User: The target is a bacterial NIPSNAP protein.

Target sequence: MGEQGKTNIVAMWTATTPEQVDEGDRIFRSHAKWMEGHSRSGDTALLSYRISKGPRLTNPLDPSSERTGDTIFVLSEIYETPAGVTEHWRLATETWEDFPAFLDWSRDCGISTLHSGTVEHALW

Starting binder sequence: QREDERFIRENREAALRLAEKVHRARVAAGEASPLRASAEKFFAIGVTFFGMRKNGYSLEEIRRLMQ

Predicted complex (target, then binder):
Amino acid sequence: MGEQGKTNIVAMWTATTPEQVDEGDRIFRSHAKWMEGHSRSGDTALLSYRISKGPRLTNPLDPSSERTGDTIFVLSEIYETPAGVTEHWRLATETWEDFPAFLDWSRDCGISTLHSGTVEHALW
Amino acid sequence: QREDERFIRENREAALRLAEKVHRARVAAGEASPLRASAEKFFAIGVTFFGMRKNGYSLEEIRRLMQ
């Protein structure tokens, strides 16, 4: 029943201004609502979806280090197969009204993306 | 914005060819890598189309460029 072997999109944004944080909050409210329309069955199935938010620290190897003032957003989506990632981007370009704003916001923030990963290990 | 989304849906193959053409220019300029997977191609449609719209292209102008 675990997600091992499934396909994963992961992205991390660093928002460095209050305006970027506010836009990130808006974008992911929109994204979460829009993602409710993704199929949960078949080869393109969305199996799990998470958006997390928290402070960026001055030392990434020290959880007690000071906050930089930047905010990190993390998105993780898991699909049954790589066809789910293809369907995701088709739906984003064809049906998600905030996709253009998402592109602009992503360009403005620092971003790292795993566009099509394999879940190498999963518990449960 | 619904009009834009419908335009892409109704012109998917032509939109892909336009996006591939634009993307090849980016590859030639050292700004991108060749498109490989279908997911990358759909992403490229979005980036190209909405980039053009942001830069003031009308749907009529984009349709002409797709020909």

Advisor: All structures and binding effects here are predictions from evaluating modelled interfaces, not measurements.

User: Is the F50M variant a stronger binder than the starting template?

Advisor: No, it is predicted to be far weaker. F50, on binder helix 2, rests against target F99 and P100, and with methionine the binder has no reliable placement. A flexible chain probably cannot replace a flat ring against those two cyclic side chains.

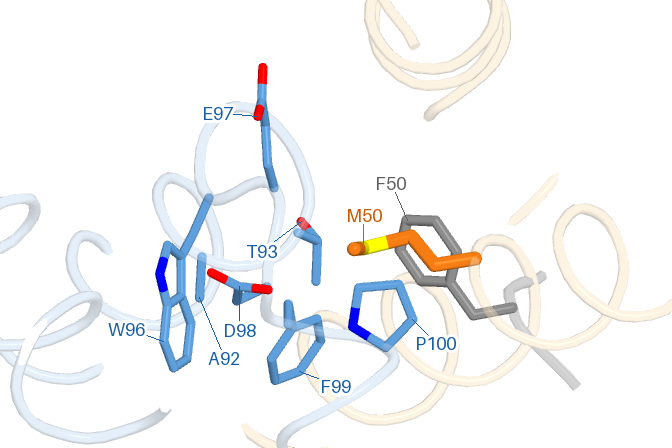
F50M overlaid on the template's pose, with the old side chain gray, the new one orange, and target residues including F99 and P100 blue. These views use one predicted model apiece and draw its polar contacts as dashes; the text goes by what most predictions agree on, which may be fewer bonds.

User: What do R9K and F50P do to the binder's affinity?

Advisor: They sharply lower predicted affinity. In the template, R9 on helix 1 touches target E94 and F50 covers target F99 and P100; the variant's contacts are uncertain. Proline removes the aromatic ring and may distort helix 2, though R9K could contribute.

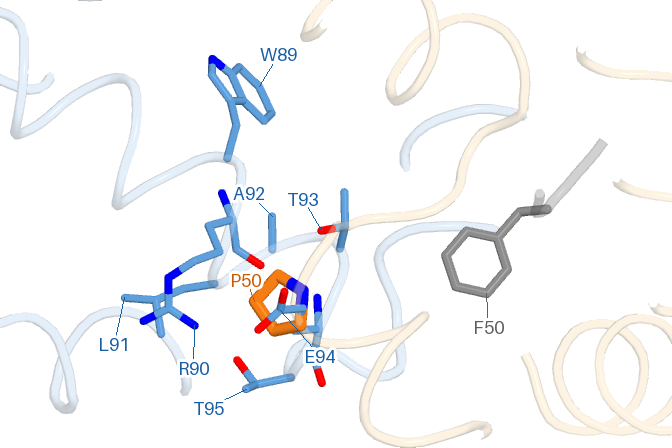
F50P overlaid on the template's pose, with target residues W89 through T95.

User: Could you check whether R12D gives the target a stronger partner?

Advisor: It gives a much weaker one in the prediction. Binder R12 forms a salt bridge with target E94, despite lying near target R90. Aspartate leaves no dependable pose, plausibly because it is shorter and turns attraction to E94 into repulsion.

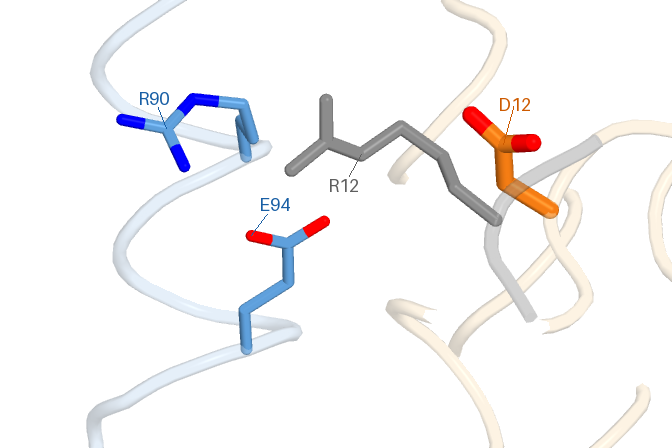
R12D with target R90 and E94.

User: How do F43M and K54Y affect the thermodynamic favourability of binding?

Advisor: Computed favourability drops steeply. Binder F43 sits against the target's hydrophobic W89, F99 and L103, while binder K54 pairs with target D104. The variant cannot be placed with confidence, and losing either the ring or the charge could be responsible.

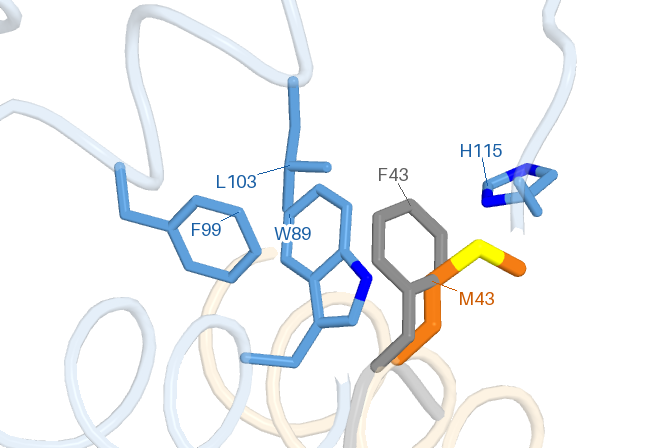
F43M overlaid on the template's pose, with target W89, F99, L103 and H115.

User: Is the design with G46N and V47K a stronger binder?

Advisor: No, it is predicted to be far weaker. Binder G46 grazes target T93, F99 and L103, and binder V47 leans on L103. No clear pose remains. Asparagine may crowd a close approach, or lysine may bring charge onto a greasy surface.

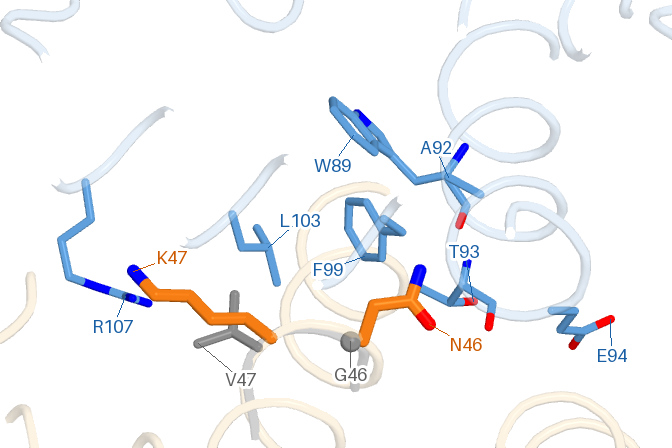
G46N and V47K overlaid on the template's pose, with target residues including T93, F99 and L103.

User: What do R12N and A39Q do to affinity?

Advisor: They greatly lower modelled affinity. Neutral asparagine cannot keep the salt bridge from binder R12 to target E94, while binder A39 has no consistent contact to lose. The variant's placement is unresolved, and either change could matter.

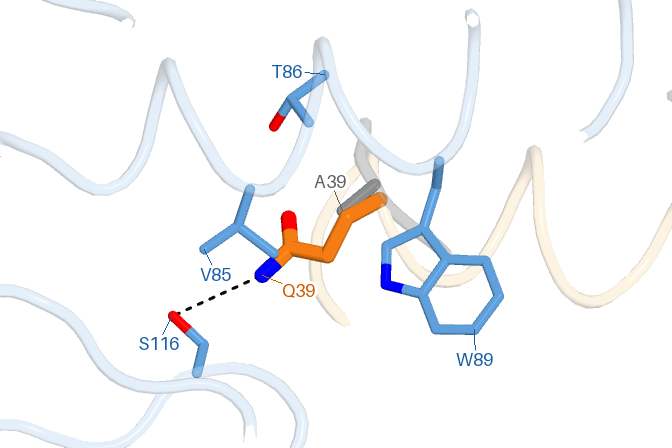
A39Q with target V85, T86, W89 and S116.

User: Does F43D give the target a stronger partner than the template?

Advisor: No, a far weaker one is expected. The ring that meets target W89, F99 and L103 is gone, and no convincing pose emerges. Burying a carboxylate there would probably cost hydration with little in return.

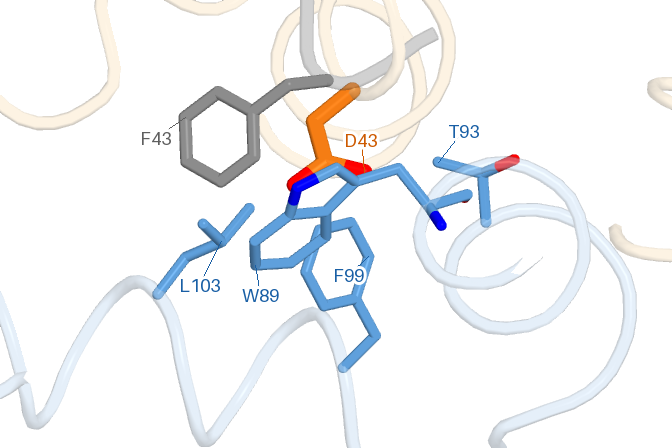
F43D overlaid on the template's pose, with target W89, T93, F99 and L103.

User: How is the favourability of binding affected by R2S and F42Y?

Advisor: It probably goes down, according to the prediction. Binder R2 has no regular partner, whereas binder F42 lies against target T86, W89 and R90. Tyrosine's hydroxyl may fit poorly there, but the new pose is uncertain and neither change is isolated.

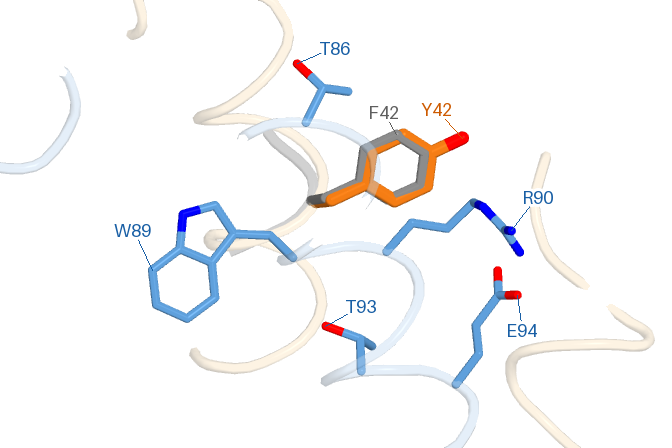
F42Y with target residues including T86, W89 and R90.

User: Is the variant with E5K and V47E a stronger binder?

Advisor: No, it is predicted to be weaker. Binder E5 touches target E94 and T95 and hydrogen-bonds to the backbone of target E97. Binder V47 meets target L103. The variant lacks a trustworthy pose, perhaps through losing that bond or placing a charge beside leucine.

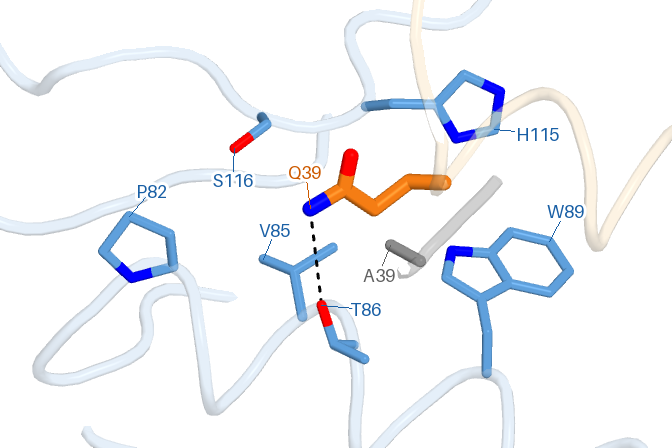
A39Q with target residues including V85, T86, W89 and H115.

User: What does A39Q alone, the design just before that pair, do to affinity compared with E5K and V47E?

Advisor: A39Q leaves predicted affinity far below the template's, a larger drop than the pair causes. Binder A39 has no steady contact and the variant has no reliable pose, so contacts do not explain it. Glutamine may simply need too much room, which could also account for its earlier result alongside R12N.

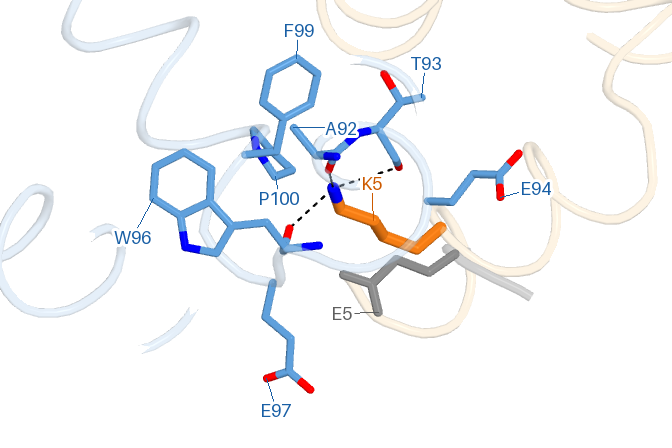
E5K with target residues including E94, W96 and E97.

User: Could you check whether R2S and E40D give the target a stronger partner?

Advisor: They do in the prediction, and this design becomes the template. Binder E40 has no lasting contact, but D40 hydrogen-bonds to target T86 and nestles against T86 and W89. Binder position 2 stays unengaged. Elsewhere, binder R9 gains a hydrogen bond to the backbone of target E94, and binder K54 is no longer close to the like charge of target R107. The shorter acid plausibly helps, though R2S may share the credit.

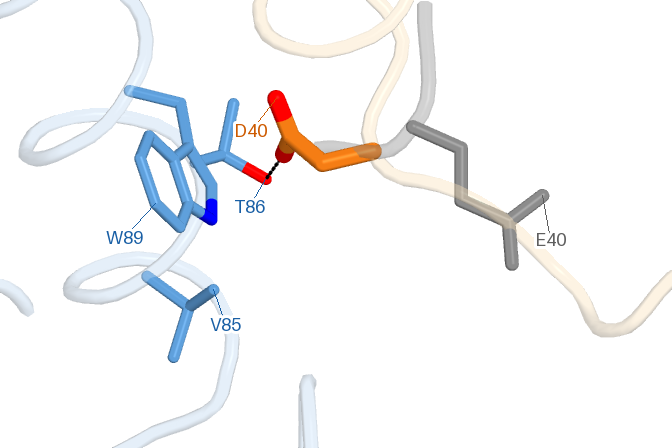
E40D with target V85, T86 and W89.

User: How do Q1M and E5P affect the favourability of binding?

Advisor: Computed favourability falls a long way. In this template, binder Q1 touches target P100 and binder E5 touches target E94 and T95. Both polar side chains are replaced and the binder's placement becomes uncertain, so the loss cannot be assigned to either.

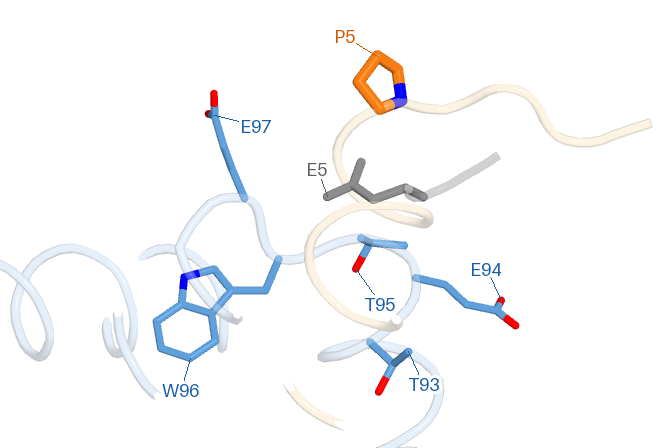
E5P overlaid on the template's pose, with target residues T93 through E97.

User: Is the I45L variant a stronger binder?

Advisor: Yes, it is predicted to be stronger, and L45 joins the template. Binder I45 only brushes target T93, and leucine makes no steady contact. Binder E5 regains its hydrogen bond to the backbone of target E97, while binder K54 again lies near target R107. Direct contacts do not explain the gain; leucine's greater preference for helices may support helix 2.

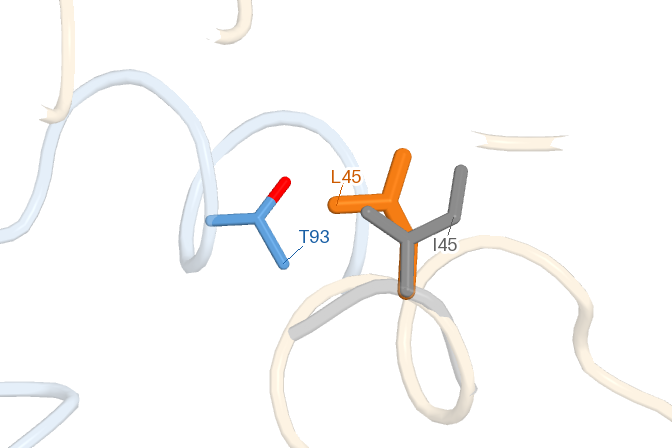
I45L with target T93.

User: What do Q1K and K54N do to affinity?

Advisor: They lower expected affinity severely. Binder Q1 only skims target E97, but binder K54 forms a salt bridge with target D104. The variant has no settled pose. Losing that bridge is a likely cause, although the two changes are not separated.

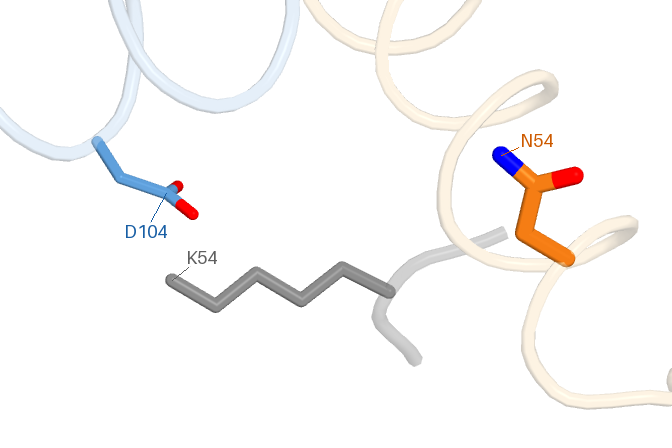
K54N overlaid on the template's pose, with target D104.

User: Does S38Q give the target a stronger partner?

Advisor: No, a roughly equivalent one is predicted, so the template keeps S38. Serine touches target H115, and glutamine gives up that contact, suggesting that it contributes little.

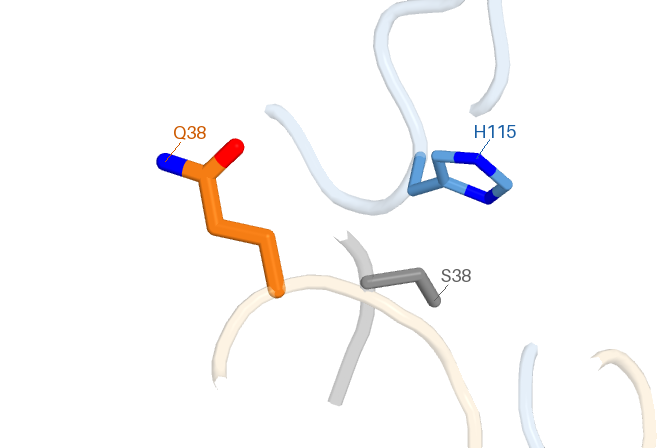
S38Q with target H115.

User: How is the favourability of binding affected by E5P and A37T?

Advisor: It goes up in the model, and both changes enter the template. Binder E5 touches target E94, T95 and E97, bonding to E97's backbone but also sitting near its negative charge. P5 touches only E94. Binder T37 loses alanine's faint contact with target H115, while binder A39 settles against target V85 and T86. Relieved repulsion or closer seating may explain the gain. E5P also appears in the unfavourable pairing with Q1M, so its company or its template seems to matter.

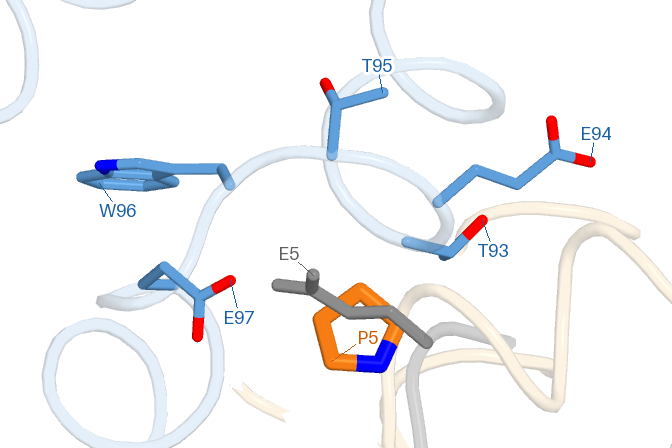
E5P with target residues including E94, T95 and E97.

User: Is the design with P5Y and K54R a stronger binder?

Advisor: No, it is predicted to be much weaker. Where binder P5 meets only target E94, Y5 also reaches T93, W96 and E97, hydrogen-bonding to the backbones of the last two. Binder R54 keeps the salt bridge to target D104 and stays near target R107, but loses lysine's packing against D104. These contacts do not readily explain so large a loss.

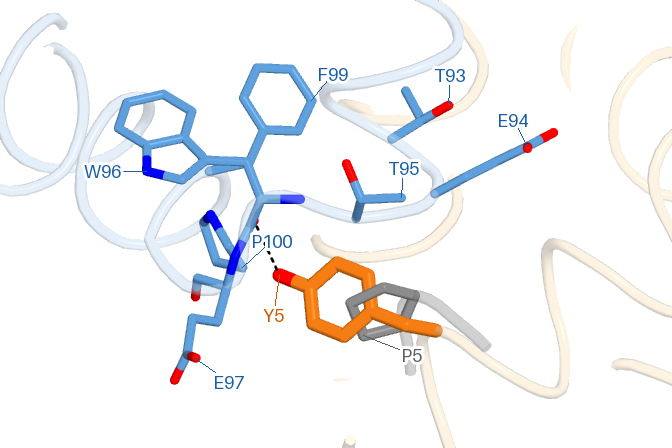
P5Y with target residues including T93, E94, W96 and E97.

User: What does F43S do to affinity?

Advisor: It cuts predicted affinity sharply. Binder F43 here contacts target W89, F99, L103 and H115, and the serine variant has no credible pose. A small polar side chain presumably leaves that patch unfilled.

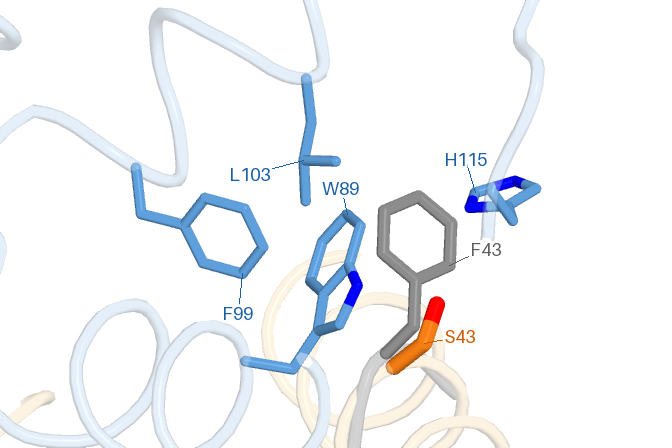
F43S with target W89, F99, L103 and H115.

User: Which design ranks highest overall?

Advisor: The template carrying R2S, E5P, A37T, E40D and I45L, which has a confidently modelled interface and is predicted to bind far better than the start.

Final sequence: QSEDPRFIRENREAALRLAEKVHRARVAAGEASPLRTSADKFFALGVTFFGMRKNGYSLEEIRRLMQ

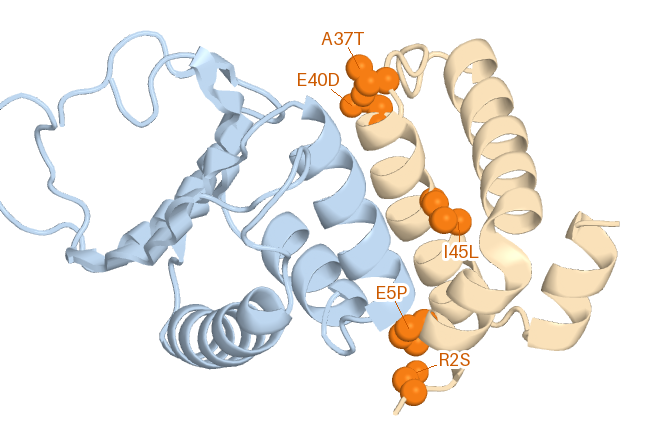
The whole final complex, with the target pale blue, the binder pale orange, and side chains that differ from the start as orange spheres.

User: What does this target want from a binder?

Advisor: The predictions favour a hydrophobic face on binder helix 2: F42 against target T86, W89 and R90; F43 against target W89, F99, L103 and H115; V47 against target L103; and F50 against target F99 and P100. Single changes support phenylalanine most directly at 43 and 50. Two salt bridges flank this face, from binder R12 to target E94 and from binder K54 to target D104. On helix 1, binder I8 meets target T93, while binder P5 and R9 meet target E94.

They also favour a small residue at binder position 39 and leucine over isoleucine at 45. Binder S2 with D40, and P5 with T37, are supported only as pairs. In the final model, S2's backbone bonds to target E97, while D40's earlier contacts no longer appear.

The predictions argue against removing the rings at 43 and 50, putting an acid at 12, or putting glutamine at 39. Paired changes also caution against charge at 47, enlarging G46 and replacing K54. Extra contacts alone do not ensure better predicted binding.